The binder covered a largely helical surface of the bacterial 4-vinyl reductase 4VR, where leucine, isoleucine, methionine and alanine side chains formed a nonpolar patch with polar residues along one edge. All outcomes here came from predicted interfaces rather than measured affinities, and the structures were computed too.

Target sequence: MTSVEAFRGLHYPNKIGRLCFLSLEEVMGQNGVKALLRLADLHQYLDAYPPNDLKREFPFEAIAAYSVALGTMYGPRGARGLELRAGRVAFSLGLKEFGPLLGMADLALKLMPITMKLKIALNATAQTFDRFSDQASHVEEERGQFVYHITKCSNCISRPEPGPVFYIARGIIEEATAWVSGGRRFAVEQCSCMAQGAPSCSFNIGKEPLE

Starting nanobody (VHH) sequence: QVQLVESGGGLVQAGGSLRLSCAVSGRTSSINAVGWFRQAPGKEREFVAGIHLMVDVTYVADSAKGRFTISRDNAKNSVYLQMDSLKPEDTALYYCAATKMVLLSAVLREELYDYWGQGTQVTVSS

Co-folded model of the target and the binder:
Amino acid sequence: MTSVEAFRGLHYPNKIGRLCFLSLEEVMGQNGVKALLRLADLHQYLDAYPPNDLKREFPFEAIAAYSVALGTMYGPRGARGLELRAGRVAFSLGLKEFGPLLGMADLALKLMPITMKLKIALNATAQTFDRFSDQASHVEEERGQFVYHITKCSNCISRPEPGPVFYIARGIIEEATAWVSGGRRFAVEQCSCMAQGAPSCSFNIGKEPLE
Amino acid sequence: QVQLVESGGGLVQAGGSLRLSCAVSGRTSSINAVGWFRQAPGKEREFVAGIHLMVDVTYVADSAKGRFTISRDNAKNSVYLQMDSLKPEDTALYYCAATKMVLLSAVLREELYDYWGQGTQVTVSS
């Protein structure tokens, strides 16, 4: 049974959907987003993006729809690049929109080893989605890496080609680790995908900066 | 599942002291902060003090600064609220609560607390 079809009817809050489209607008321009929305059959957003509130009305299906449409518009390499950049922008905008929940960086946090900083940032990111959306997310720590798991994944719904292609989520994770480390880069790779039958969409995050 | 049991409430004269205890049991590794909240009759519940369990950072509301101290005993999975120089205004039902959220700011946010105790009454007579 494809468990991903059970995720139909799940939602993000409108604010997250809004942040997704604003982030895409930053990287591809307003006309690019209009073309994307038409191709993805998301005409309901052409006149207005989702409102800036926490009502869970932004459907999971919309994430997959625009991701597939990006692939059609720009090819797989172009779409990957755009989604990675949009994900990094989405984290930065989300930090402003969810600021009271993310808190101020504390002096104690600044003194922590980099592995503890990553642990806090990755778990906070996963918990934000888990708390405020229907996306179920959690983090596992292993020797040498963290694993970010999405167990109710929007990007896998009704894709024509399965595969680890949730690049907006990867971009969000990349920017979270950069933010908490003062700009350091870490290896981030999607290692599994529910559209391919895995139990989760999972991302490996190396504990050592790339430099 | 996490359970919280408060103890140590009671009647005390103004200027006196009480120590509240919060025993935390169940899946205690899943929580990242413990907080104390209070609700006086006819008032909104308000934050009193909290401790983030990962980094041991404590927070105390302005109304209680210098009078209340929060601490923990890791071996007993317990959190304590030492209340000194008590005032009649401190009269309230005191709740212990726990959150799974890892963010430091979550310590202060009542809406982010996942588990709540039944409360223990503190009454300060003038």

Residues are numbered sequentially along each chain, not by an antibody scheme. The binder's CDR2 met target Met112, Met116 and Ile120. Its CDR3 ran from target Leu102 across Ile120 and Ala124 to Gln127 and Arg131, hydrogen bonding to those last two through its backbone, while binder Asp114 formed a salt bridge with Arg131. Each trial made one edit to the template, the best design so far, initially the starting nanobody.

Trial 1 changed binder Leu103 to Val in CDR3, where the leucine lay against target Leu102 and Ala124. The prediction placed the variant about level with the template, which was kept. Valine held Ala124 but no longer reached Leu102, so a shorter nonpolar side chain appeared sufficient.

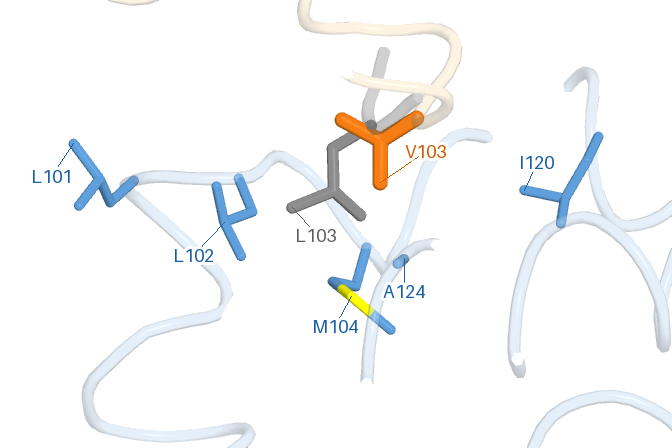
Leu103 to Val near target Leu102 and Ala124, with the old side chain gray, the new one orange and target residues blue. These views use one predicted model apiece and draw its polar contacts as dashes; some don't hold up in repeat predictions, and the text doesn't count them.

Trial 2 changed binder Arg109 to Phe, replacing a CDR3 residue that grazed target Leu101. Predicted affinity was reduced, and the edit was dropped. The variant could not be placed reliably on the target, which left the cause unclear.

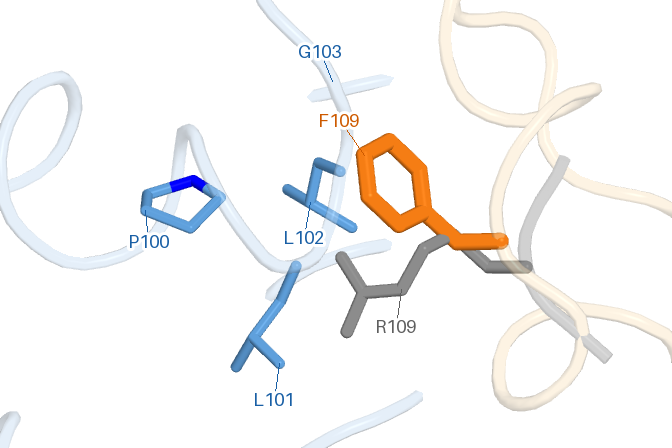
Arg109 to Phe near target Pro100, Leu101 and Leu102.

Trial 3 changed binder Ser105 to Tyr, another CDR3 position in faint contact with target Leu101. This binder was predicted to stick less well than the template and was set aside. Its placement was uncertain; a large ring may not have fitted where serine had.

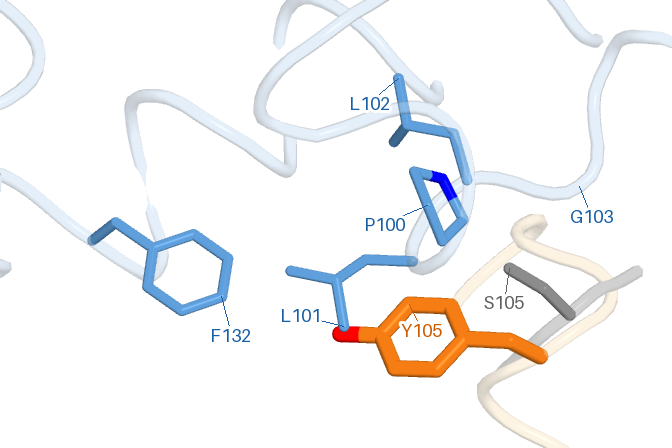
Ser105 to Tyr near target Leu101, Leu102 and Phe132.

Trial 4 changed binder Leu112 to Gln. This CDR3 leucine rested on target Phe132, and its backbone hydrogen bonded to Arg131. The variant was expected to attach less firmly, so leucine stayed. No dependable binding geometry emerged, but a polar amide plausibly made a poor partner for the aromatic ring.

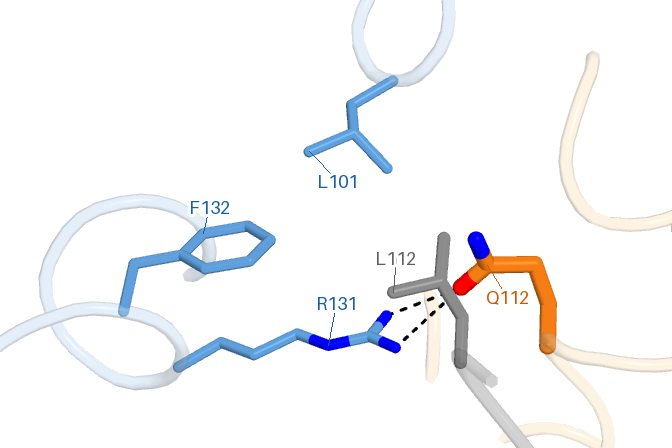
Leu112 to Gln near target Leu101, Arg131 and Phe132.

Trial 5 changed binder Thr99 to Tyr near the start of CDR3, where threonine only brushed target Arg131. The edit was computed to be unfavorable for binding and was discarded. The modelled complex was too uncertain to show why.

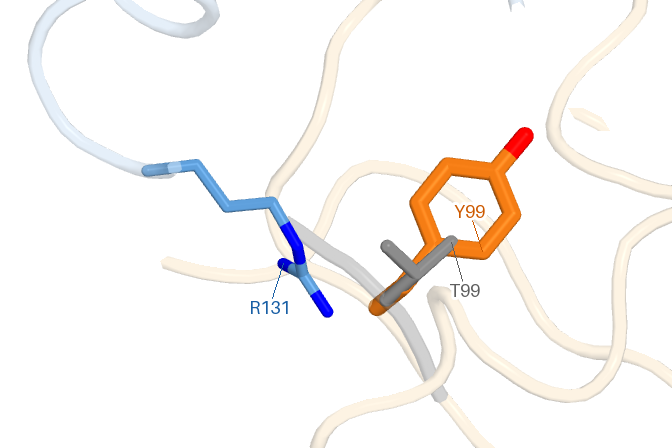
Thr99 to Tyr near target Arg131.

Trial 6 changed binder Leu112 to Phe, again replacing the residue that met target Phe132 and Arg131. Predicted affinity showed little change, and the template stood. Phenylalanine leaned on target Leu101 and Arg131, giving up the Phe132 contact and the backbone hydrogen bond. The new packing may have offset those losses.

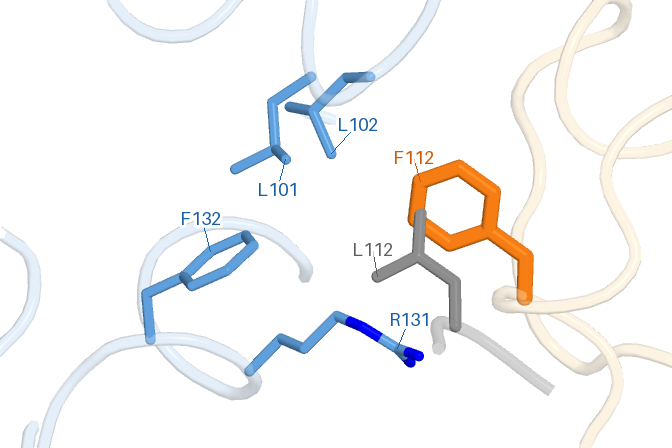
Leu112 to Phe near target Leu101, Arg131 and Phe132.

Trial 7 changed binder Val55 to Leu in CDR2, where valine touched target Met112. The computed ranking put the variant below the template, and valine remained. With no trustworthy placement there were no contacts to explain this, though leucine's forked end may have fitted badly.

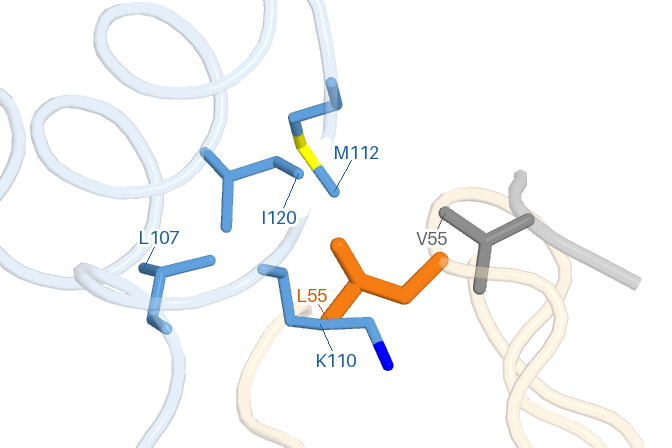
Val55 to Leu near target Met112 and Ile120.

Trial 8 changed binder Leu104 to Arg, at a CDR3 position without a consistent target contact. Modelled affinity fell, and the edit was not kept. The variant's position on the target was unresolved; a long, charged side chain may have suited the nearby nonpolar patch poorly.

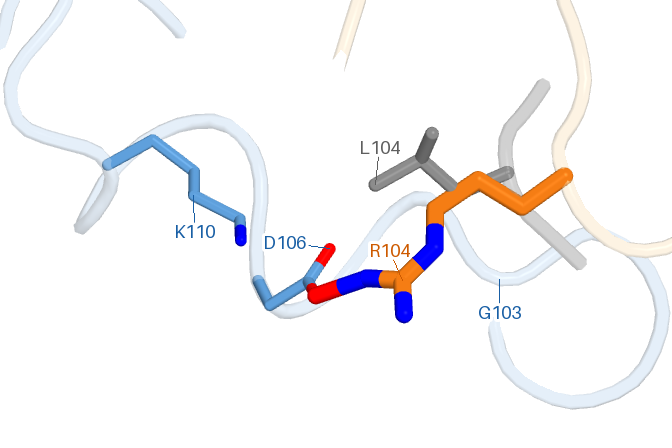
Leu104 to Arg near target Asp106 and Lys110.

Trial 9 changed binder Leu112 to Glu, at the position beside target Phe132 and Arg131. The variant was predicted to stick worse than the template, which carried on unchanged. No convincing complex was modelled, despite the opposite charge on Arg131. Together with the glutamine and phenylalanine trials, this suggested that the position needed nonpolar character.

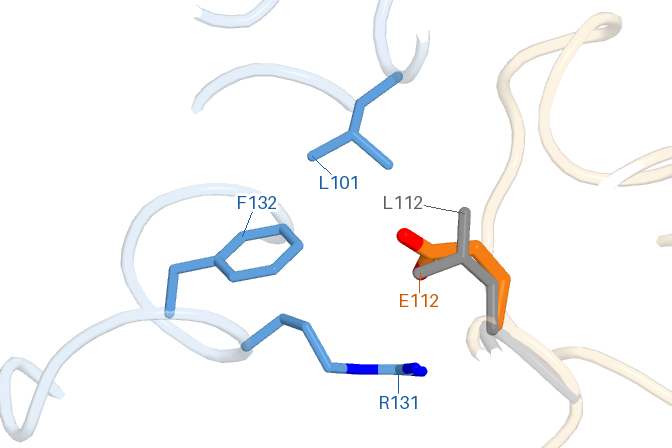
Leu112 to Glu, with the variant laid onto the template's pose near target Leu101, Arg131 and Phe132.

Trial 10 changed binder Val102 to Met. This CDR3 valine sat against target Ile120, Asn123, Ala124 and Gln127, with a backbone hydrogen bond to Gln127. The variant was expected to attach more firmly and became the template. Methionine kept Ile120, Asn123 and the hydrogen bond, and traded packing against Ala124 and Gln127 for contact with Lys119. Elsewhere, binder Leu104 now met target Leu109, and binder Arg109 settled against target Leu101. The longer, flexible side chain probably let the loop seat better.

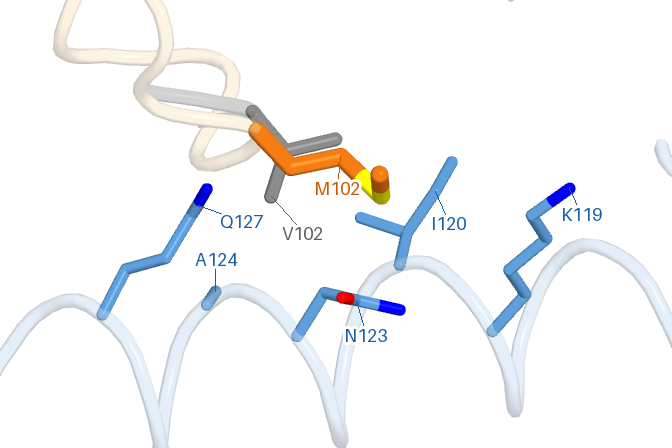
Val102 to Met near target Lys119, Ile120, Asn123 and Gln127.

Trial 11 changed binder Leu104 to Pro, replacing the side chain that now touched target Leu109. The edit was predicted to favor binding and joined Met102 in the template. Proline only skimmed target Ile120, and binder Leu112 lost its backbone hydrogen bond to target Arg131, so the contacts did not explain the gain. Proline restricts backbone rotation and may have steadied the loop in a useful shape.

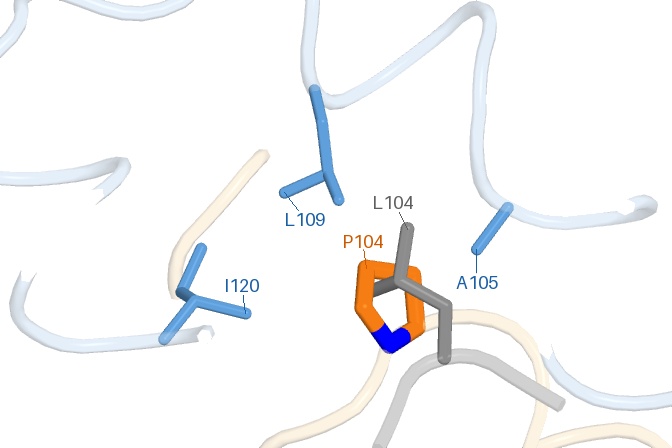
Leu104 to Pro near target Ala105, Leu109 and Ile120.

Trial 12 changed binder Val55 to Met, at the CDR2 position touching target Met112. Compared with the template, the variant showed a gain in predicted affinity, and the edit was carried forward. Methionine retained Met112 and also reached target Ala108, Leu109 and Ile120. Binder Pro104 nestled against Ile120, and the backbone hydrogen bond from binder Leu112 to target Arg131 returned. An unbranched chain seemed able to follow this surface where leucine had not, although leucine was tried on an earlier template.

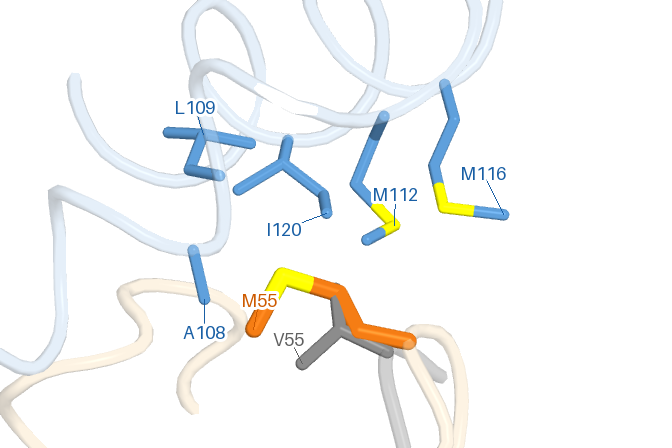
Val55 to Met near target Ala108, Leu109, Met112 and Ile120.

Trial 13 changed binder Met101 to Tyr in CDR3, where methionine lay along target Gln127 and Arg131. The prediction placed the variant far below the template, so methionine stayed. Tyrosine kept Gln127 and hydrogen bonded to target Thr128, but left Arg131, which binder Leu112 now leaned on. Binder Pro104 came away from target Ile120. The rigid ring likely shifted the loop, costing more than the new hydrogen bond supplied.

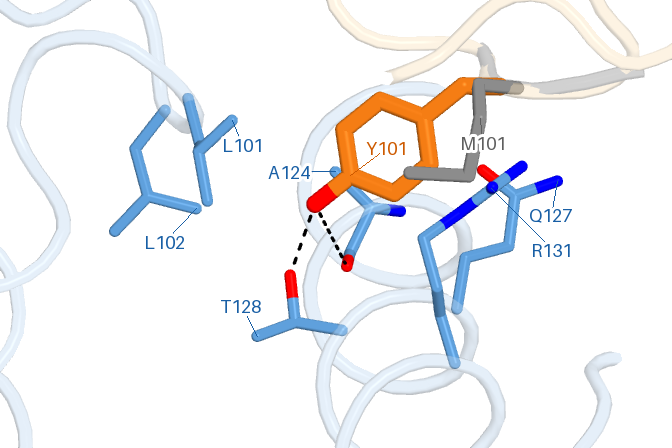
Met101 to Tyr near target Gln127, Thr128 and Arg131.

Trial 14 changed binder Met102 to Ile, replacing the side chain that touched target Lys119, Ile120 and Asn123. Predicted affinity was reduced, and the template was retained. Isoleucine reproduced the original valine's contacts, missing Lys119, and binder Pro104 lost target Ile120. Valine and isoleucine both branch next to the backbone, so methionine's reach and flexibility probably mattered here.

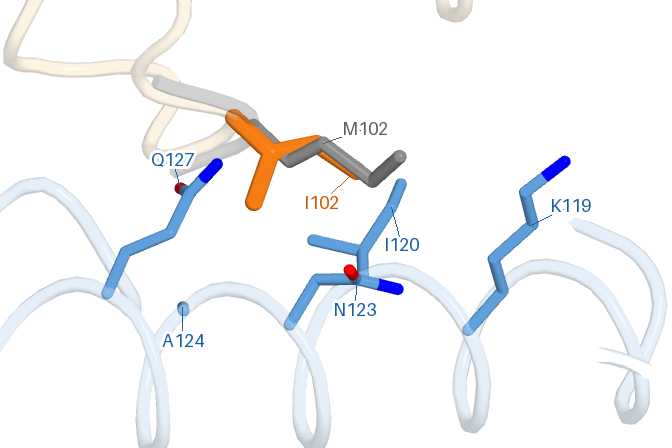
Met102 to Ile near target Lys119, Ile120, Asn123 and Ala124.

Trial 15 changed binder Leu103 to Phe; the leucine by then touched target Leu101, Leu102 and Ala124. This binder was predicted to stick less well, and the edit was dropped. Phenylalanine kept Leu102 and Ala124 but lost Leu101. Target Arg131 gained a backbone hydrogen bond from binder Glu111, while losing the one from binder Leu112 and its packing with binder Met101. The ring was probably too bulky to sit here without displacing the loop.

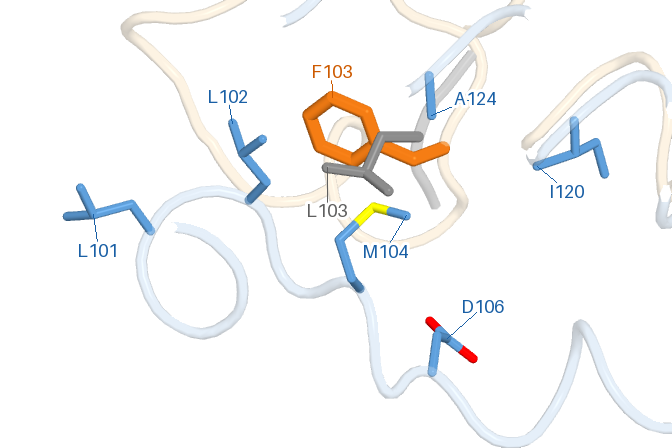
Leu103 to Phe near target Leu101, Leu102 and Ala124.

Trial 16 changed binder Pro104 to Trp, where proline rested against target Ala105 and Ile120. The variant was expected to attach far less firmly, and proline stayed. No credible arrangement on the target was found. Tryptophan presumably added too much bulk while removing proline's backbone restraint.

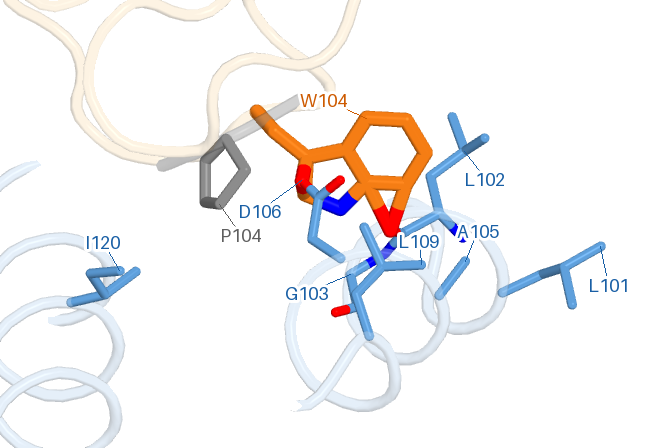
Pro104 to Trp near target Ala105, Leu109 and Ile120.

Trial 17 changed binder Leu103 to Tyr, again at the contact with target Leu101, Leu102 and Ala124. The edit was computed to be strongly unfavorable and was discarded. Tyrosine kept only Leu102 and Ala124, binder Pro104 lost target Ile120, and binder Leu112 lost its backbone hydrogen bond to target Arg131. The likely cause was the same crowding as with phenylalanine, worsened by a hydroxyl in nonpolar surroundings.

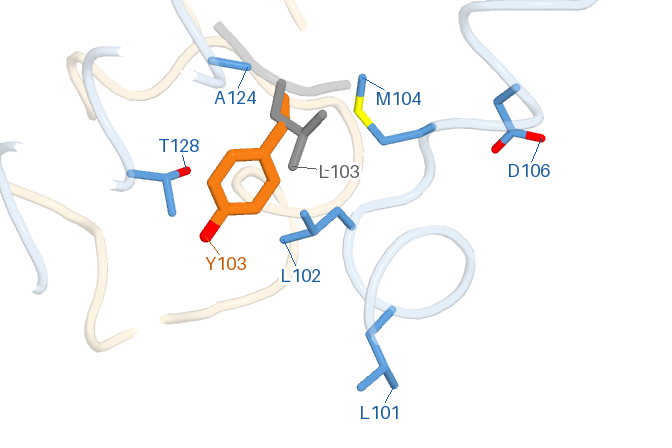
Leu103 to Tyr near target Leu102, Ala124 and Thr128.

The best design was the template from trial 12, combining Val55 to Met, Val102 to Met and Leu104 to Pro. It was predicted to bind far better than the starting nanobody, and its interface was modelled with confidence.

Final sequence: QVQLVESGGGLVQAGGSLRLSCAVSGRTSSINAVGWFRQAPGKEREFVAGIHLMMDVTYVADSAKGRFTISRDNAKNSVYLQMDSLKPEDTALYYCAATKMMLPSAVLREELYDYWGQGTQVTVSS

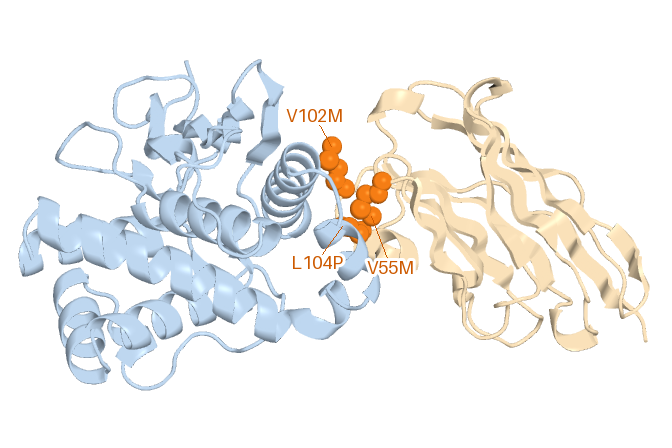
The final complex, with the target pale blue, the binder pale orange and side chains differing from the start as orange spheres.

The predictions favored flexible, nonpolar coverage of the patch around target Ile120, which binder Met54, Met55, Met102 and Pro104 all touched. Methionine was preferred over branched side chains at binder position 55, reaching target Ala108, Leu109 and Met112, and at 102, reaching target Lys119. Binder position 103 suited a modest aliphatic residue, leucine or valine, against target Ala124, and 104 suited compact proline. At the polar edge, the favored design kept binder Met101, backbone hydrogen bonds from binder Lys100 and Met102 to target Gln127, and both the binder Leu112 backbone bond and the binder Asp114 salt bridge to target Arg131. Binder Ser105 and Arg109 covered target Leu101, with the serine hydrogen bonding to its backbone. The predictions argued against arginine at binder position 104, polar side chains at 112, and aromatic rings at 99, 101, 103, 104, 105 and 109; only position 112 tolerated the ring tried there.